The target is the ferrous iron transporter FeoA-like domain-containing protein from Alphaproteobacteria; the sequence shown may be one domain of it.

Target sequence: MLLSEMKKGAAGRISAISAEDPLIEAKLREIGFAENDAVELAHIGPLGRTPVCVRLNRTLIALRLDEAKAISVSLDP

Starting binder, a nanobody numbered sequentially along the chain: QVQLVETGGGLVQPGGSLRLSCAASGFAFGNSMNGWARQVPGKGLEWVSYIIPGGYIDYQDSVKGRFTISRDNAKSTVYLQMNSLKPEDTAVYYCATFGLDEDDDDDDSSWGQGTQVTVSS

Backbone model:
């Protein structure tokens, strides 16, 4: 499931990071997103479903929608 | 009551600077997420910048390097410093707060009334 499709409070582990625009993947890697990292969807912003607010480890990150669509997550049970 | 009041708009020449302020009241400011959105004439509302707890900040690509968002928790105020202004920055600028958690049965966002910024010779 894509990070952009998760509901508030859902959690899982990153299974893939892939975007057609290589600048998006590069930004995500620079922020610190990597496969097998734990993520939780904290909030969805009020304008165009943006920002997508995700907790990466202990850090809250605010992603654009196209950046959130680049992250695949395996939800926790 | 959650209230947001924008100030600092006005008429400025291209290349000029303005500082917008957003005074917040009626909620616990320190853990909220804050942003500036703008409505360019003839276009829809778009994000300019936002800042979240822990200090993560992002900017619209067209303003990156020219605009700086900041917040002062002691004054419950969010700022947008706008430098090197261009005619295409002409818009009504709105501040917003969101990410108010758990006990809010309403939409967890609030918006100010807007302040006009006009960049013109």
């Amino acid at each position: 499931m894509l990070l952009s499709e998760m509901k508030k409070g859902a959690a899982g582990r990153i299974s893939a990071i892939s975007a057609e625009d290589p600048l998006i993947e590069a930004k995500l890697r620079e922020i610190g997103f990597a496969e097998n990292d734990a993520v939780e969807l904290a909030h969805i912003g009020p304008l165009g479903r943006t920002p997508v607010c995700v907790r990466l480890n202990r850090t809250l990150i605010a992603l654009r929608l196209d950046e959130a669509k680049a992250i695949s997550v395996s939800l926790d049970p | 009551q959650v209230q947001l009041v924008e100030t600092g708009g006005g008429l400025v020449q291209p290349g000029g600077s303005l500082r917008l302020s957003c005074a917040a009241s009626g909620f616990a400011f320190g853990n909220s997420m804050n942003g500036w959105a703008r409505q360019v004439p003839g276009k829809g509302l778009e994000w300019v910048s936002y800042i979240i707890p822990g200090g993560y900040i992002d900017y619209q690509d067209s303003v990156k390097g020219r605009f700086t968002i900041s917040r002062d928790n002691a004054k419950s105020t969010v700022y947008l410093q706008m430098n090197s202004l261009k005619p295409e920055d002409t818009a009504v600028y709105y501040c917003a707060t969101f990410g108010l958690d758990e006990d809010d049965d309403d939409d967890d966002s609030s918006w100010g009334q807007g302040t006009q910024v006009t960049v013109s010779s």

Every structure and every binding result described here comes out of a computer model; none was measured at the bench.

## Trial 1: positions 98, 99 and 108

True or false: compared with the reference (the best design so far, here the starting nanobody), Phe98→Met, Gly99→Ser and Asp108→Ile together change predicted binding to the target very little?

True, according to the model, and the reference stays. All three residues sit in CDR3. Phe98 packs against the target's Gly45, Pro46 and Pro51; Met98 lies instead against His43, Ile44 and Gly45. Met is also large and nonpolar, which may be why the exchange costs little. Residues 99 and 108 have at most a marginal contact with His43, before or after.

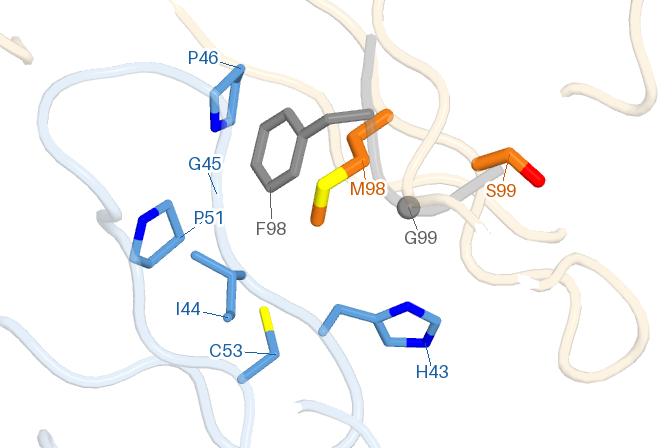
Close-up of Phe98→Met and Gly99→Ser, with the old side chains gray, the new ones orange and target residues His43, Ile44, Gly45, Pro46, Pro51 and Cys53 blue. Here and below, any dashes link polar atoms that lie close in one sampled model; some don't hold up in repeat predictions, and the text doesn't count them.

## Trial 2: positions 52 and 109

Tell me what Ile52→Thr with Ser109→Ile does to predicted affinity for the target.

It lowers it drastically, so the reference stays. In CDR2, Ile52 packs against the target's Leu60, Ile61 and Ala62; in CDR3, Ser109 touches Pro46. The model settles on no reliable placement for the variant, so its new contacts can't be read. Thr is more polar than Ile, probably a poor match for that greasy strand, but the pair was tested together and neither edit can be blamed alone.

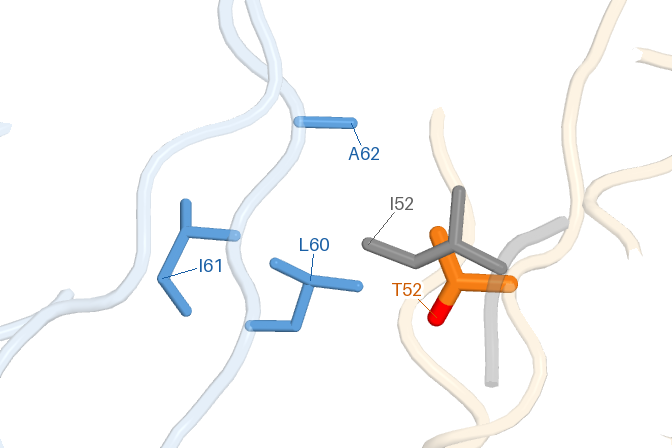
Close-up of Ile52→Thr, the variant laid onto the earlier design's pose, with target residues Leu60, Ile61 and Ala62.

## Trial 3: positions 33, 52 and 56

Does the combination Met33→Phe, Ile52→Leu and Tyr56→Phe tend to improve or spoil binding to the target?

It is predicted to improve it, by a large margin. All three edits are carried forward in a new reference. In CDR1, Met33 packs on the target's Cys53, while Phe33 packs on Pro51. In CDR2, Leu52 keeps Ile52's contacts with Leu60, Ile61 and Ala62. Tyr56 touches Ile61 and Ala62 and its side chain hydrogen-bonds to Ala62's backbone; Phe56 gives up that bond but adds Ile31. A wholly nonpolar ring plausibly suits these neighbors, though the trial doesn't separate the three edits.

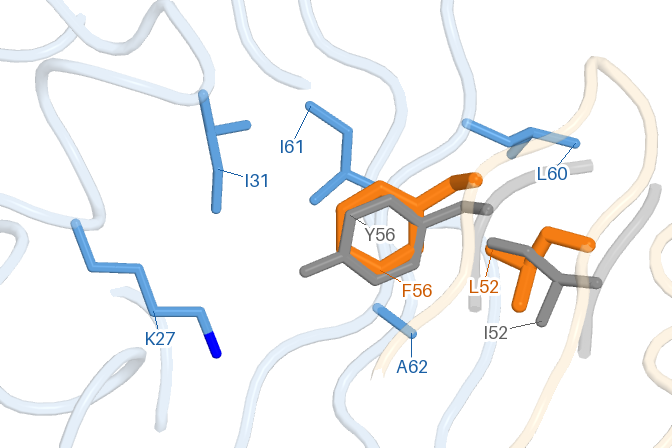
Close-up of Tyr56→Phe and Ile52→Leu, with target residues Lys27, Ile31, Leu60, Ile61 and Ala62.

## Trial 4: positions 56, 98 and 102

True or false: compared with the reference, Phe56→Met, Phe98→Leu and Glu102→Gln change predicted binding very little?

False; the model has binding deteriorate severely, and the reference stays. Phe56 in CDR2 covers the target's Ile31, Ile61 and Ala62. In CDR3, Phe98 now packs on His43, Gly45, Pro46 and Cys53, and Glu102 lies near the like-charged Glu40. Gln102 would remove that repulsion, yet the set fails without a dependable pose. Leu98 is smaller than Phe and may fill its site less well.

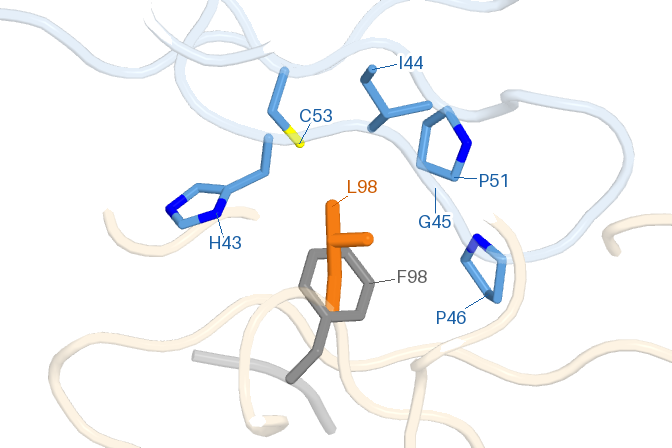
Close-up of Phe98→Leu, with target residues His43, Ile44, Gly45, Pro46, Pro51 and Cys53.

## Trial 5: positions 100 and 109

Tell me what Leu100→Tyr with Ser109→Met does to predicted affinity for the target.

It lowers it greatly; the reference stays. Both positions are in CDR3. Leu100 packs on the target's His43, Cys53 and Leu60, and Ser109 on Pro46. No trustworthy pose emerges for the variant. Both new side chains are larger than the old ones, so crowding is a reasonable guess, with no way to say which matters more.

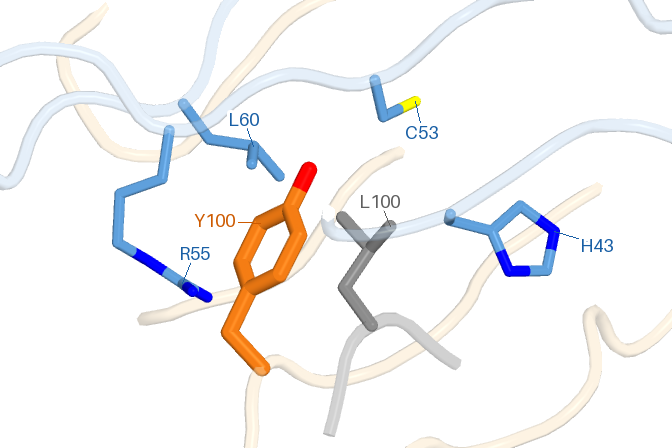
Close-up of Leu100→Tyr, with target residues His43, Cys53, Arg55 and Leu60.

## Trial 6: positions 53 and 106

Does Pro53→Asn with Asp106→Tyr tend to improve or spoil binding to the target?

It is predicted to spoil it badly, and the reference stays. Pro53, in CDR2, packs on the target's Leu60. Asp106, in CDR3, forms a salt bridge with Lys8, and its own backbone hydrogen-bonds to His43. Neither Asn53 nor Tyr106 holds a lasting contact. Tyr carries no negative charge to pair with Lys8, which probably contributes.

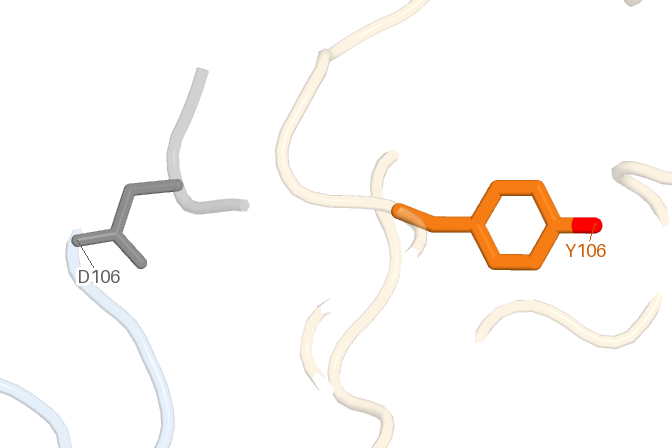
Close-up of Asp106→Tyr, the old binder laid onto the new pose, with no target residue close enough to be drawn.

## Trial 7: positions 58 and 59

True or false: compared with the reference, Asp58→Glu and Tyr59→Trp change predicted binding very little?

False; binding is predicted to deteriorate severely, and the reference stays. Yet both CDR2 residues keep their listed contacts. Residue 58 still bridges to the target's Lys27 and Arg64, with Glu67's like charge nearby, and residue 59 still hydrogen-bonds to Arg64 through its backbone. The one recorded loss, Phe56's contact with Ile31, seems too small to explain so large a drop.

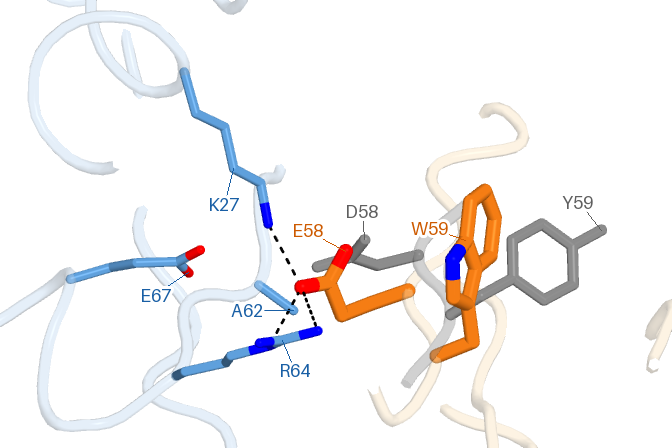
Close-up of Asp58→Glu and Tyr59→Trp, with target residues Lys27, Ala62, Arg64 and Glu67.

## Trial 8: positions 58, 98 and 105

Tell me what Asp58→Glu, Phe98→Tyr and Asp105→Thr do to predicted affinity for the target.

They lower it sharply, and the reference stays. Asp58 pairs with the target's Lys27 and Arg64, Phe98 packs on His43, Gly45, Pro46 and Cys53, and Asp105, also in CDR3, only grazes Lys8 and His43. The variant's pose is too uncertain to read. Tyr98 adds a polar hydroxyl to a largely nonpolar contact, a possible cost, but the other edits may share the blame.

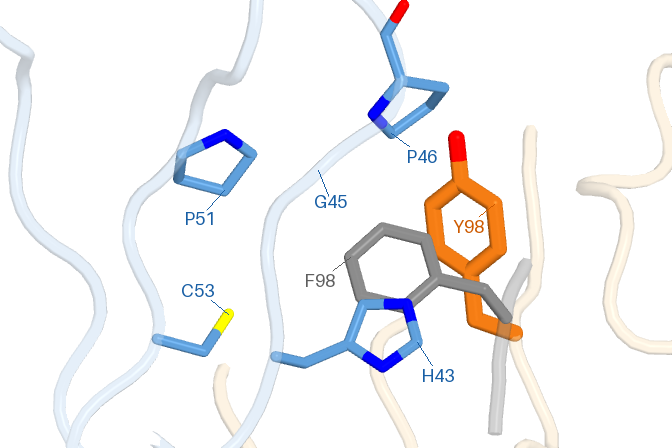
Close-up of Phe98→Tyr, the variant laid onto the earlier design's pose, with target residues His43, Gly45, Pro46, Pro51 and Cys53.

## Trial 9: positions 53, 98 and 109

Does the trio Pro53→Tyr, Phe98→Leu and Ser109→Val tend to improve or spoil binding to the target?

It is predicted to spoil it severely; the reference stays. Pro53 rests on the target's Leu60, Phe98 on the patch from His43 to Cys53, and Ser109 on Pro46. The model can't place the variant with confidence. As before, Leu98 offers less bulk than Phe, which may matter, but three contact positions change at once.

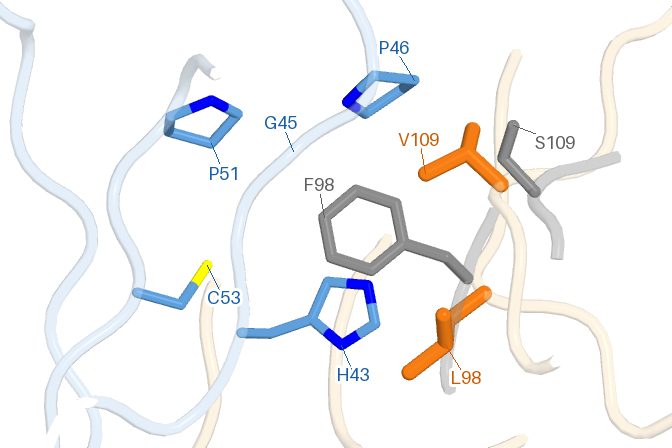
Close-up of Phe98→Leu and Ser109→Val, the variant laid onto the earlier design's pose, with target residues His43, Gly45, Pro46, Pro51 and Cys53.

## Trial 10: positions 53, 98 and 106

True or false: compared with the reference, Pro53→Met, Phe98→Tyr and Asp106→Glu change predicted binding very little?

False; the model has binding deteriorate heavily, and the reference stays. The old residues touch the target's Leu60 (Pro53), the His43, Gly45, Pro46 and Cys53 patch (Phe98), and Lys8 (Asp106, by salt bridge). Glu106 keeps the negative charge but is longer, so it may not fit the same space. With no firm pose, that remains a guess.

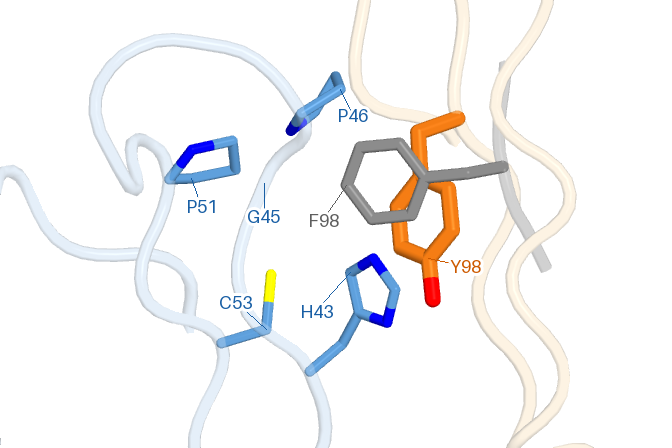
Close-up of Phe98→Tyr, with target residues His43, Gly45, Pro46, Pro51 and Cys53.

## Trial 11: positions 56, 98 and 109

Tell me what Phe56→Val, Phe98→Val and Ser109→Pro do to predicted affinity for the target.

They lower it drastically, and the reference stays. Phe56 packs on the target's Ile31, Ile61 and Ala62, Phe98 on His43, Gly45, Pro46 and Cys53, and Ser109 on Pro46. Val is nonpolar but much smaller than Phe, so two sizeable contacts probably shrink. The uncertain pose leaves this unconfirmed, and Pro109's share is unknown.

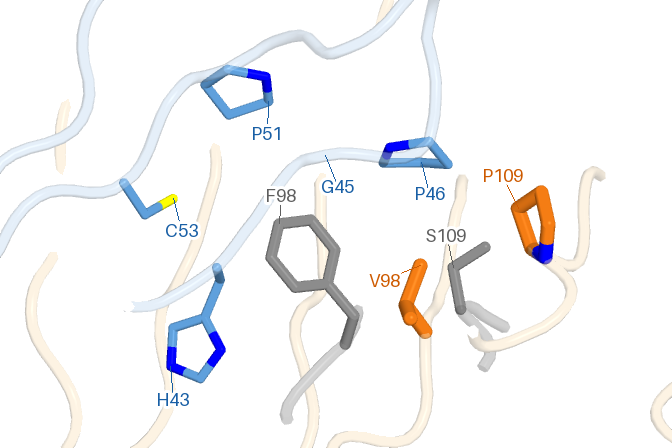
Close-up of Phe98→Val and Ser109→Pro, with target residues His43, Gly45, Pro46, Pro51 and Cys53.

## Trial 12: positions 56, 98 and 105

Does the set Phe56→Tyr, Phe98→Asn and Asp105→Asn tend to improve or spoil binding to the target?

It is predicted to spoil it severely; the reference stays. Tyr56 restores the starting residue beside the target's Ile31, Ile61 and Ala62. Asn98 replaces a large ring packed on His43, Gly45, Pro46 and Cys53 with a small polar group, a likely mismatch. Asp105 has only a glancing contact with Lys8 and His43. No reliable pose shows what replaces these contacts.

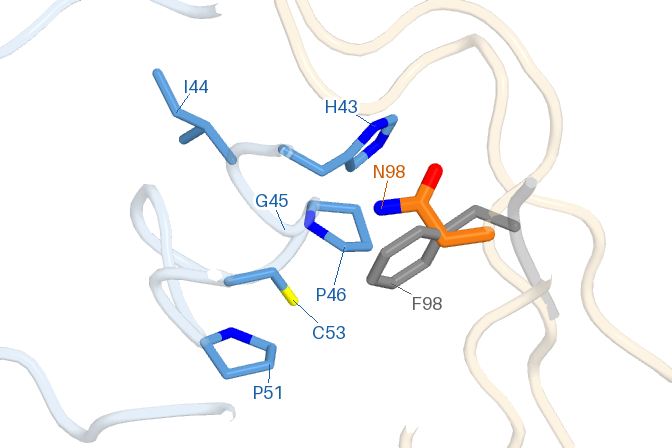
Close-up of Phe98→Asn, the variant laid onto the earlier design's pose, with target residues His43, Ile44, Gly45, Pro46, Pro51 and Cys53.

## Trial 13: positions 33 and 99

True or false: compared with the reference, Phe33→Lys and Gly99→Thr change predicted binding very little?

False; binding is predicted to deteriorate severely, and the reference stays. Phe33 in CDR1 packs on the target's Pro51, while Gly99 in CDR3 scarcely meets His43. Lys33 brings a positive charge to a nonpolar contact, a plausible reason for the loss, though the variant has no dependable pose and Thr99 came along with it.

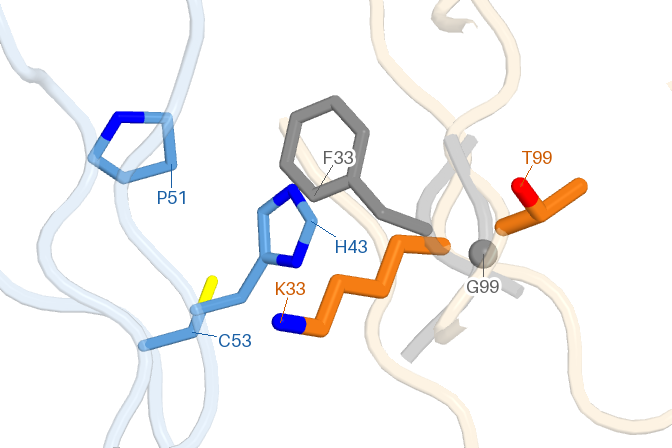
Close-up of Phe33→Lys and Gly99→Thr, the variant laid onto the earlier design's pose, with target residues His43, Pro51 and Cys53.

## Trial 14: positions 56, 98 and 102

Tell me what Phe56→Met, Phe98→Trp and Glu102→Asp do to predicted affinity for the target.

They lower it greatly, and the reference stays. Met56 keeps only Ile61 of the three target residues Phe56 touches. Trp98 holds Gly45 and Pro46 and gains Pro51, but loses His43 and Cys53. Asp102 no longer sits near Glu40. Elsewhere, Asp58 loses its salt bridge with Lys27. Trp's greater size may force some of this rearrangement.

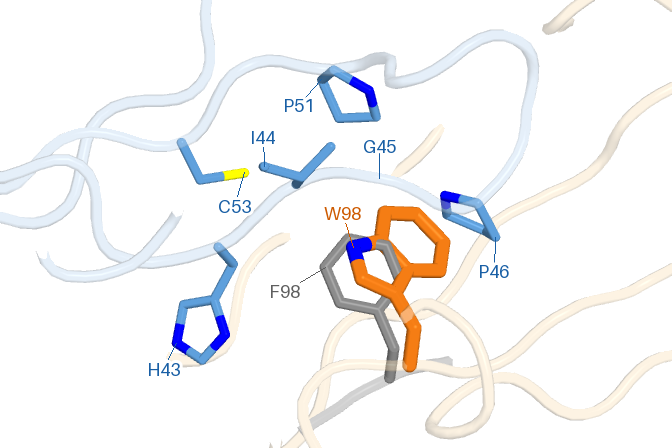
Close-up of Phe98→Trp, with target residues His43, Ile44, Gly45, Pro46, Pro51 and Cys53.

## Trial 15: positions 98 and 101

Does Phe98→Met with Asp101→Glu tend to improve or spoil binding to the target?

It is predicted to improve it, plainly though not hugely. Both edits are carried forward, joining Phe33, Leu52 and Phe56 in a new reference. Met98 packs on the target's Ile44, Gly45 and Pro46, giving up His43 and Cys53. Glu101, in CDR3, only brushes Lys8 and His43. Phe33 gains Pro46, and Glu102 moves away from the like-charged Glu40, which may help. Some contacts also vanish, including Pro53's with Leu60, so the gain isn't fully explained.

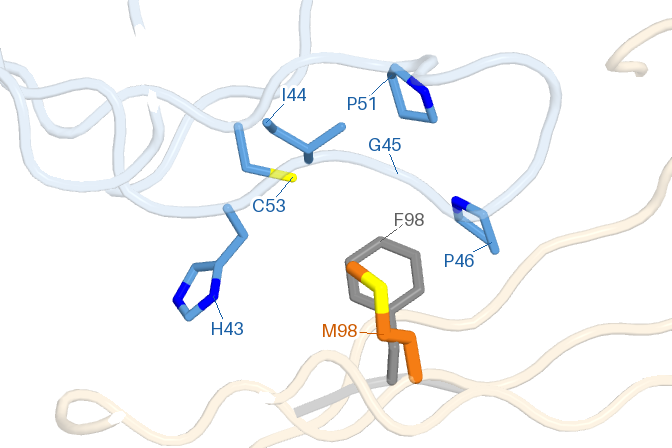
Close-up of Phe98→Met, with target residues His43, Ile44, Gly45, Pro46, Pro51 and Cys53.

## Trial 16: positions 101, 102 and 105

True or false: compared with the reference, Glu101→Asp, Glu102→Asp and Asp105→Glu change predicted binding very little?

False; the model has binding deteriorate severely, and the reference stays. Every edit swaps one acid for another in CDR3, so charge is preserved and only length changes. Beforehand, Glu101 just brushes the target's Lys8 and His43, and the other two hold no steady contact. The variant's pose is unreliable, and the contacts don't account for the size of the fall.

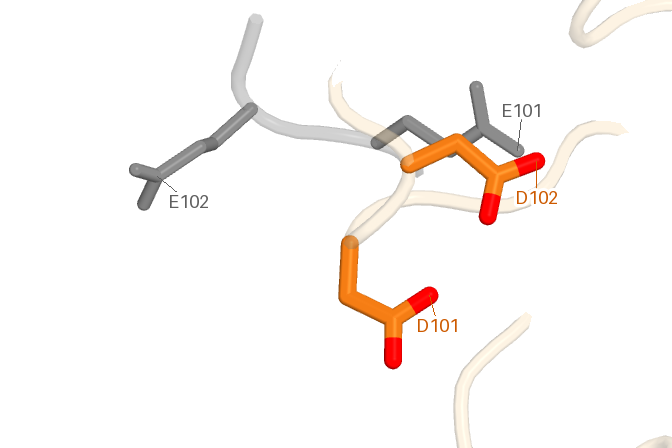
Close-up of Glu101→Asp and Glu102→Asp, with no target residue close enough to be drawn.

## Trial 17: positions 32, 100 and 102

Tell me what Ser32→Tyr, Leu100→Met and Glu102→Asp do to predicted affinity for the target.

They lower it, clearly but less than the worst trials, and the reference stays. Oddly, contacts increase. Met100 packs on the target's His43, Cys53 and Leu60, where Leu100 has only His43, and its backbone hydrogen-bonds to His43. Asp102 gains a salt bridge with Arg55. Residue 32, in CDR1, has no steady contact either way. The contacts don't explain the decline; more of them need not mean better predicted binding.

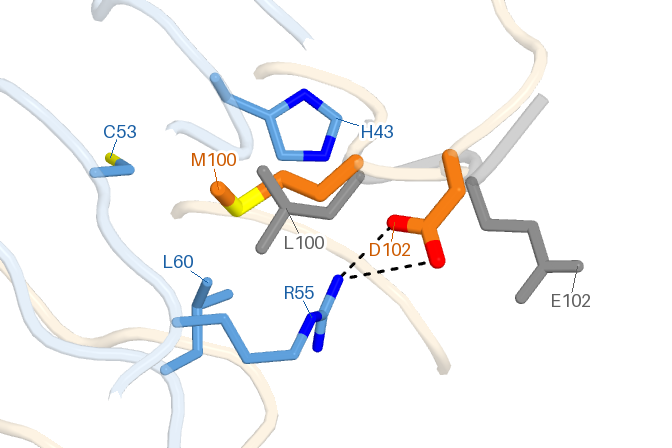
Close-up of Leu100→Met and Glu102→Asp, with target residues His43, Cys53, Arg55 and Leu60.

## Where the design ends up

The best design is the one from trial 15, predicted to bind far better than the start. It carries Met33→Phe, Ile52→Leu, Tyr56→Phe, Phe98→Met and Asp101→Glu.

Final binder: QVQLVETGGGLVQPGGSLRLSCAASGFAFGNSFNGWARQVPGKGLEWVSYILPGGFIDYQDSVKGRFTISRDNAKSTVYLQMNSLKPEDTAVYYCATMGLEEDDDDDDSSWGQGTQVTVSS

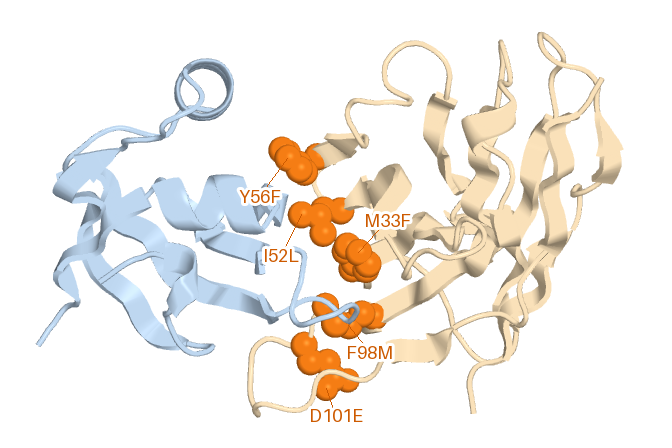
The whole final complex, target pale blue and binder pale orange, with the side chains that differ from the start shown as orange spheres.

## What this target wants from a binder

The predictions favor a broad nonpolar surface framed by acids. Framework residues Leu45, Trp47 and Trp111, never edited here, cover the target's Pro46, Leu47 and Pro51 region, so keeping them is the cautious choice. Position 33 favors Phe, against Pro46 and Pro51; Lys fails there in company.

In CDR2, Tyr50, Leu52 and Phe56 line up along Leu60, Ile61 and Ala62. Large nonpolar side chains look best at 52 and 56: Thr52, and Met, Val or Tyr at 56, appear only in losing combinations.

Position 98 favors Met, long and nonpolar, beside Ile44, Gly45 and Pro46. Leu, Val, Asn, Tyr and Trp all come in sets that fail. Keep Leu100 on His43 and the small Ser109 on Pro46, since no replacement at either improves a design.

Asp58 and Asp61 answer the target's Lys27 and Arg64. Glu58 fails in both of its trials, always with partners, so matching charge alone may not be enough. Avoid casual changes to the CDR3 acids too: Glu101 arrives with a gain, but most other swaps there accompany losses. Because nearly all edits were tested in groups, these are leanings of the model, best checked one edit at a time.